Substitutions in a minibinder against a Rubrobacter universal stress protein

The target was a universal stress protein from Rubrobacter: MSGRILAAVDGSGEADAAAGVAAEISAATGSELHVAFALPTDPIAPFPFTREEWAAQNDRARRAARQFVDEKAAELEAAGVTLKDAHLVLGEPQKEIVRLGEELDAGLVVVGSRGLGGLARALTGSVSEAVVRHAHCPVLVVRERGRGRGTGGEEVGEKSGTMPVGG

The starting minibinder was: MSEAEQIVEMLEQLAEKAKRLAKKYGKEEDIKENMKIADALIEEYRKNPSEELLEAIKKQILEVSFIIFMLKLYGYFEQGKNQ

Every structure here, and every gain, loss or tie, was computed rather than measured.

The first design, I61M+L62Q, was predicted to engage the target less well than the starting binder, which served as the template until a better design replaced it. In binder helix 3, Ile61 had rested on target Phe49, whereas Met61 met Pro48 in a shifted pose. Gln62 kept Leu62's contact with Phe49 and its backbone hydrogen bond to target Gln57, but no longer packed against Gln57.

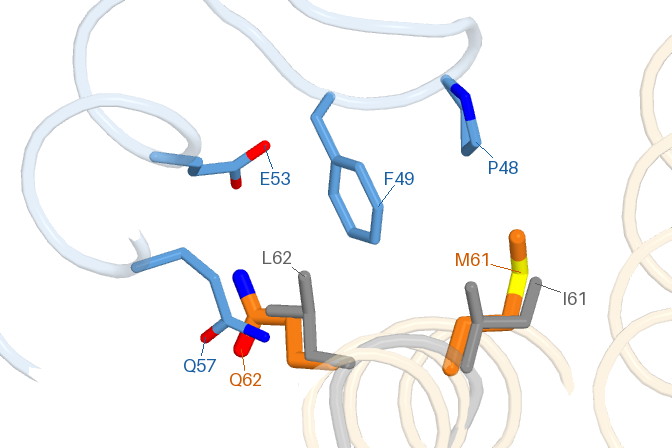
L62Q and I61M beside target Pro48, Phe49 and Gln57, with old side chains gray, new ones orange and target residues blue. In every panel, a dashed line is a polar contact in that particular model; the text counts only contacts that most of the models share.

Following M10V+L73F, the target was expected to be bound worse than by the template. Met10, in binder helix 1, had reached target Phe47 and Pro48, and the shorter valine lost both. In helix 3, Phe73 kept leucine's partners, but binder Met70 lost target Phe68, so either substitution could have contributed.

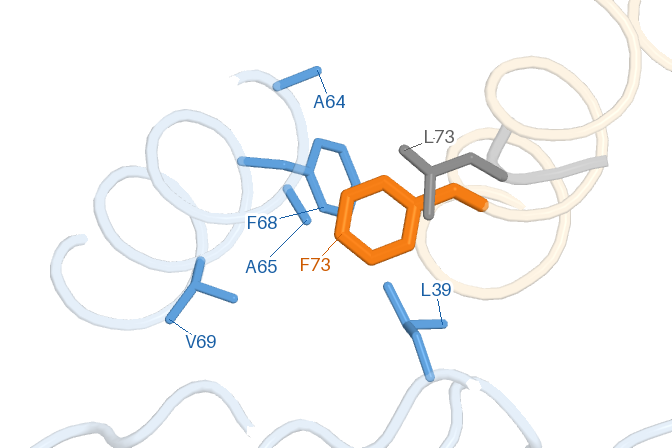
L73F among target Leu39, Ala65 and Phe68.

For L62F, the computed consequence for complex formation was a large loss. Binder Leu62 had fitted against target Phe49 and Gln57, but the variant could not be placed reliably. Perhaps a rigid aromatic ring was too bulky for that space.

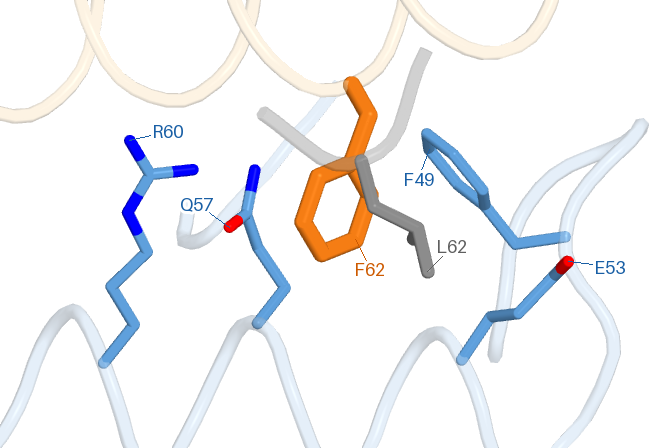
L62F with target Phe49, Glu53, Gln57 and Arg60.

So, I7L+G80Q versus the template: the variant bound more weakly in the prediction. In binder helix 1, Leu7 kept target Pro48 but lost isoleucine's contact with Phe47. Gln80, in the binder's tail loop, settled against target Gly11, and the shifted pose added contacts elsewhere, apparently without compensating.

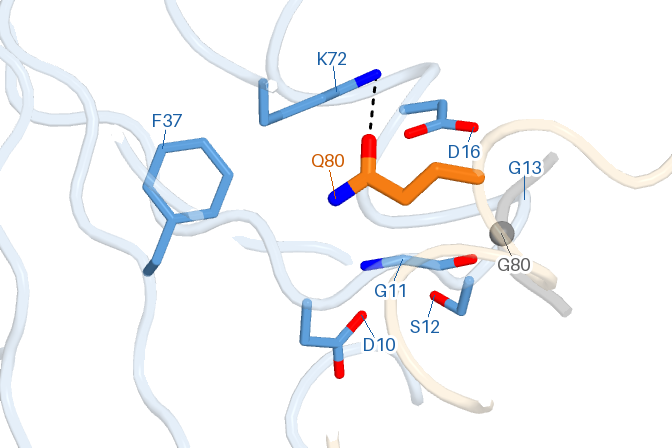
G80Q near target Gly11, Ser12 and Asp16.

Given F66I, the binder was predicted to bind worse than the template. Phe66, in helix 3, had lain across target Arg60 and Ala64, while isoleucine touched Gln57, Arg60 and Ala61. A flat ring may have covered this alanine-rich helix face better than a branched chain.

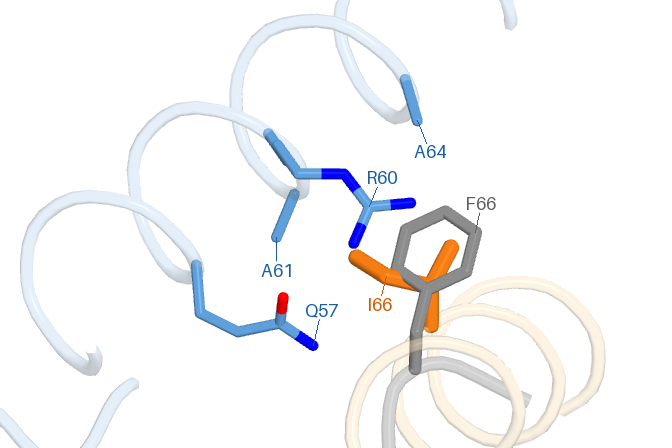
F66I against target Gln57, Arg60, Ala61 and Ala64.

With Q6E+G80A, predicted engagement stayed about level with the template's. Before and after, binder position 6 only grazed target Phe47, and position 80 only grazed Gly11 and Ser12. Such marginal contacts probably left little to lose.

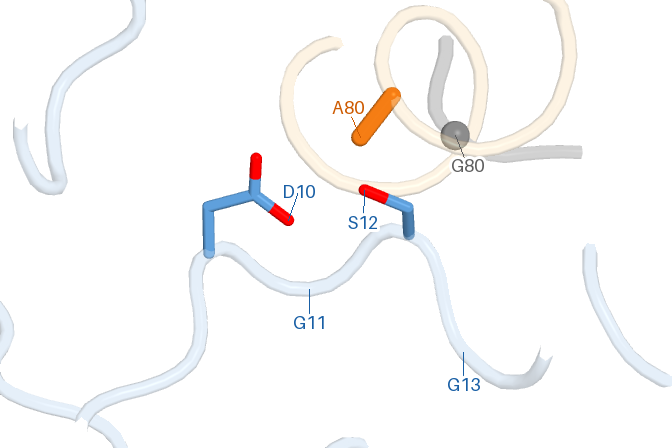
G80A beside target Asp10, Gly11, Ser12 and Gly13.

After L21V, the target was expected to be bound about as well as by the template. Neither side chain at this helix 1 position made lasting contact with the target, which may explain the tolerance despite a shifted pose.

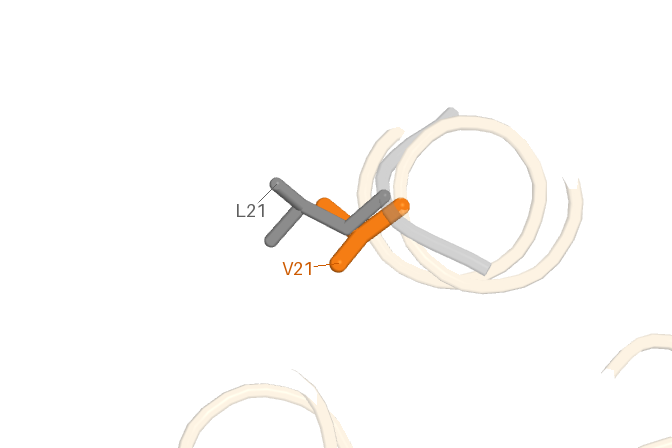
L21V, with no target residue near enough to draw.

F66D+K81Y brought a large computed loss relative to the template, and no trustworthy pose emerged. Aspartate put a charge where binder Phe66 had covered target Arg60 and Ala64, and tyrosine could not replace the salt bridge from the binder's loop residue Lys81 to target Glu75. The two effects could not be separated.

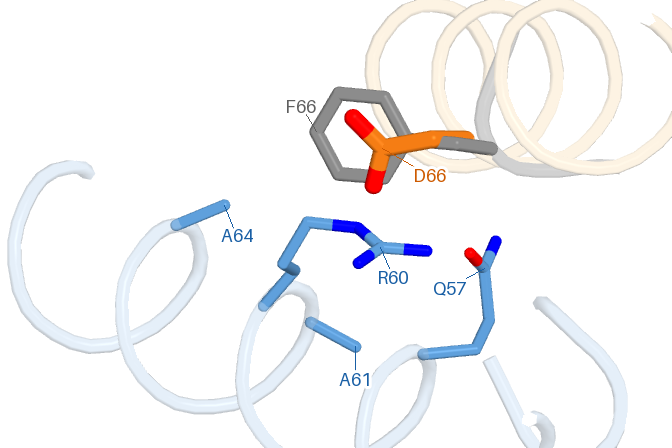
F66D facing target Arg60, Ala61 and Ala64.

Set against the template, F69Q+G80K was predicted to be the weaker binder. Binder Phe69 had pressed on target Ala61, which the polar glutamine merely brushed, and Lys80 in the tail hardly reached target Asp16. Lost hydrophobic packing was a plausible cause, although the pose also moved.

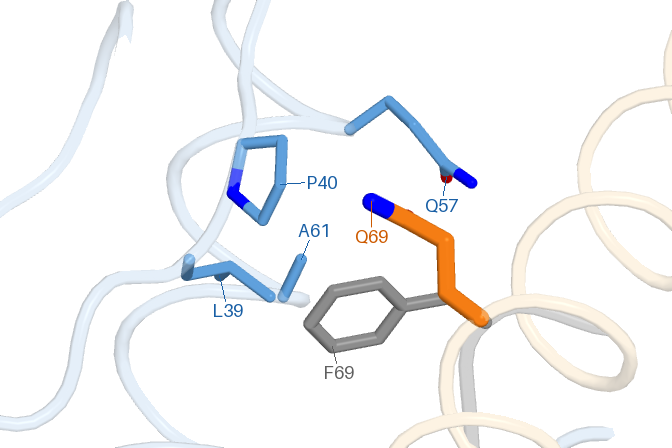
F69Q near target Leu39, Pro40 and Ala61, with the old binder laid onto the new pose.

Given F77Y, the binder was predicted to bind better, and this design became the template. Phe77, in the tail loop, had touched target Phe37 and Phe68; tyrosine kept Phe68 and traded Phe37 for Gly11. As the pose shifted, binder Gln6 gained target Phe47 and binder Tyr74 gained Phe68, while binder Met70 and Leu73 gave up some packing. The hydroxyl may have suited the exposed backbone of the target loop, or the benefit may have come from the wider rearrangement.

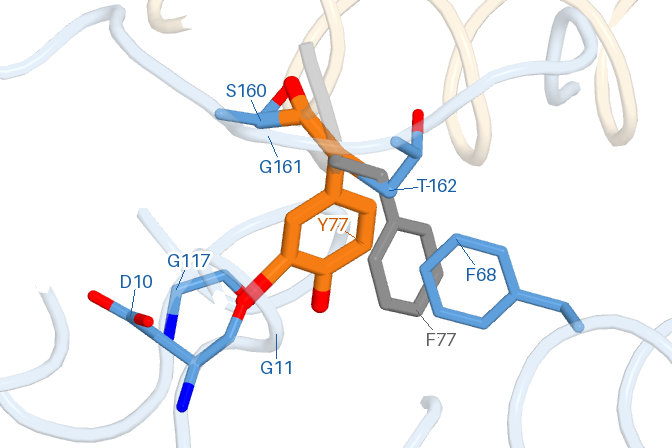
F77Y near target Asp10, Gly11 and Phe68, with the old binder laid onto the new pose.

With E63Q, modelled engagement fell far below the new template's, and no dependable pose remained. Glu63, in binder helix 3, had formed a salt bridge with target Arg60. Glutamine offered nearly the same shape without the charge, so this lone substitution pointed to the charge as what mattered.

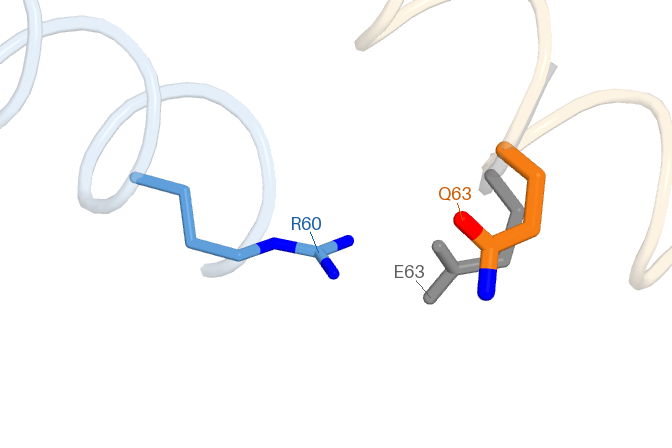
E63Q opposite target Arg60.

Following M70L, predicted binding roughly matched the template's. Binder Met70, in helix 3, had leaned on target Ala64, which leucine only skimmed, suggesting that this contact contributed little.

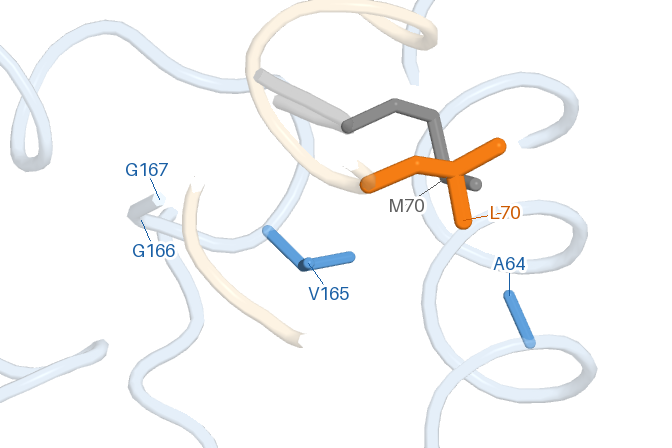
M70L near target Ala64, Val165, Gly166 and Gly167.

For L71P+E78Q, the computed result was a large loss against the template. Neither binder position had a steady target partner before or after, yet the binder adopted a different pose. Proline, lacking the backbone hydrogen that a helix needs, may have distorted helix 3, though a role for the loop substitution was not excluded.

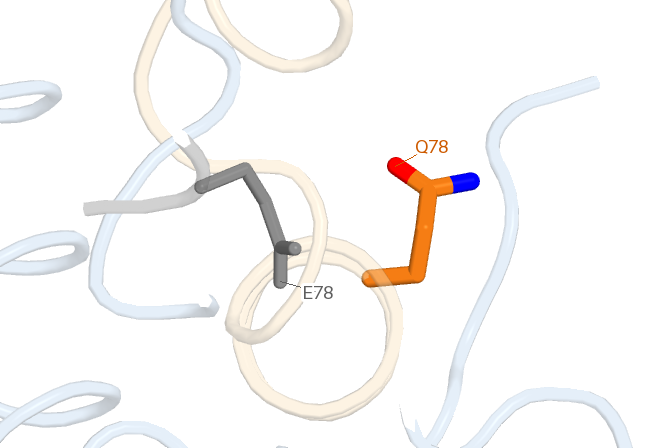
E78Q, with the old binder laid onto the new pose and no target residue near enough to draw.

So, D30E+S65L versus the template: the variant was predicted to bind tighter, and both substitutions were carried forward. Ser65, in binder helix 3, had scarcely met target Gln57, whereas leucine reached target Trp54 in a shifted pose. Position 30, in helix 2, stayed out of contact. Hydrophobic packing on the tryptophan was the likelier explanation, but S65L was never tested alone.

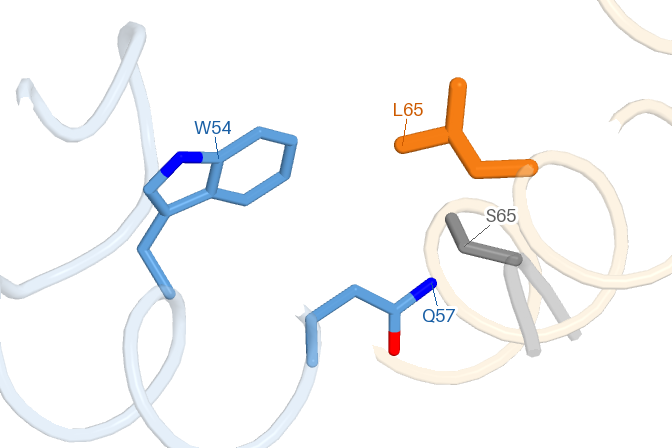
S65L beside target Trp54 and Gln57.

Given S2T+Y76R, the binder was expected to bind better still, making this the new template. Binder Tyr76 had lacked a steady partner, while the long, polar arginine reached from the tail to target Ser12. Binder position 2 remained off the interface, so the new contact was a reasonable but unproven explanation.

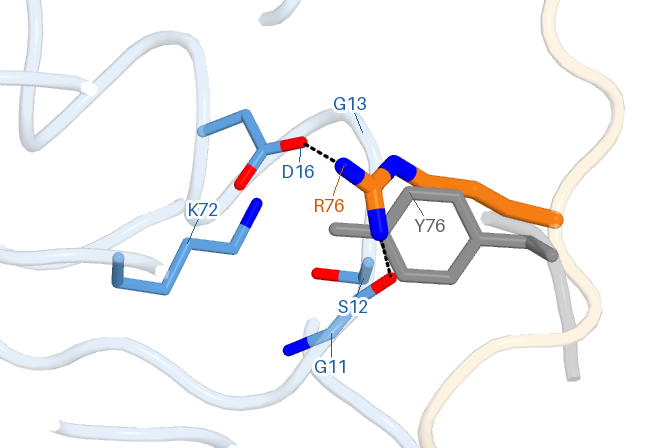
Y76R near target Gly11, Ser12 and Asp16.

With Y74K+R76Y, predicted engagement dropped sharply from the template's. Tyr74, in binder helix 3, had packed against target Phe68 and Glu71, hydrogen bonding to Glu71 and to the backbone of Phe68. Lysine retained only the Phe68 packing. Restoring binder Tyr76 also loosened the contact with target Ser12, and new contacts around target Pro48 and Phe49 evidently did not make up the difference.

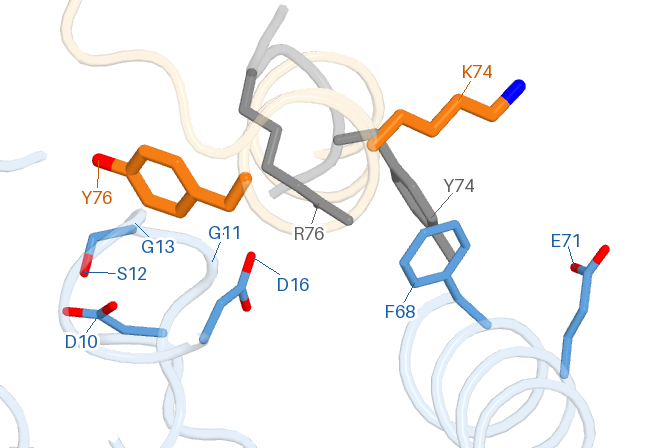
Y74K and R76Y with target Ser12, Phe68 and Glu71.

After L14I+E63K, the target was expected to be bound far worse than by the template, and the binder's placement became uncertain. Binder Leu14 had made no steady target contact, but Lys63 put a positive charge where glutamate had paired with target Arg60. That agreed with E63Q, although isoleucine might also have disturbed helix 1.

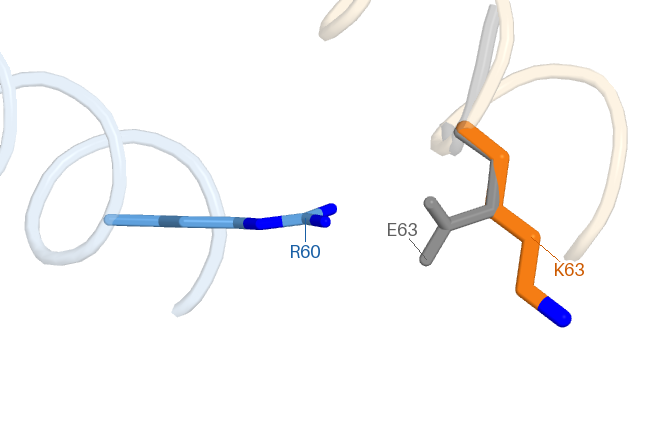
E63K opposite target Arg60, with the variant laid onto the template's pose.

M10I+Y74V meant a computed loss in complex formation relative to the template. Binder Ile10 held target Phe47 but lost methionine's contact with Pro48, and the small Val74 lost tyrosine's packing and hydrogen bonds at target Phe68 and Glu71. Both replacements probably lacked the necessary reach.

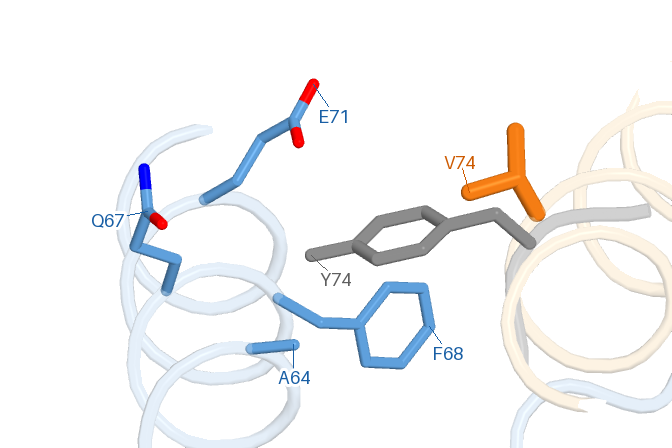
Y74V near target Gln67, Phe68 and Glu71.

The best design overall therefore carried S2T+D30E+S65L+Y76R+F77Y. It was predicted to bind far better than the starting binder, with a confidently modelled interface.

Its sequence was: MTEAEQIVEMLEQLAEKAKRLAKKYGKEEEIKENMKIADALIEEYRKNPSEELLEAIKKQILEVLFIIFMLKLYGRYEQGKNQ

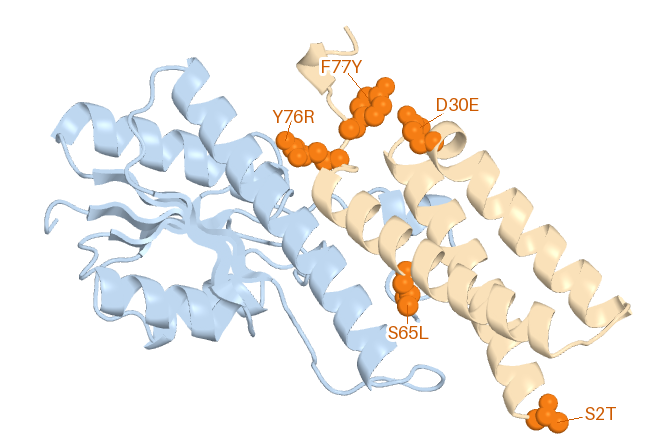
The whole final complex, with the target pale blue, the binder pale orange and the substituted side chains as orange spheres.

What, then, did this target want? The predictions favored hydrophobic cover for the target loop from Phe47 to Phe49, supplied by binder Ile7, Met10, Ile61 and Leu62. Along the target helix and neighboring strand, they favored aromatic rings at binder positions 66 and 69 and leucine at 73. They also favored two polar anchors, a negative charge at binder 63 facing target Arg60 and a tyrosine at 74 hydrogen bonding to target Phe68 and Glu71. Binder Tyr77 helped as a lone substitution, while Leu65 and Arg76 each arrived in a favorable pair; of these three, only Arg76 kept a steady target contact in the final model.

The predictions most clearly disfavored neutralizing binder Glu63 or enlarging Leu62 to phenylalanine, and less severely, exchanging Phe66 for isoleucine. Paired substitutions also argued against shorter side chains at binder positions 10 and 74, polar replacements for the rings at 66 and 69, and proline within helix 3.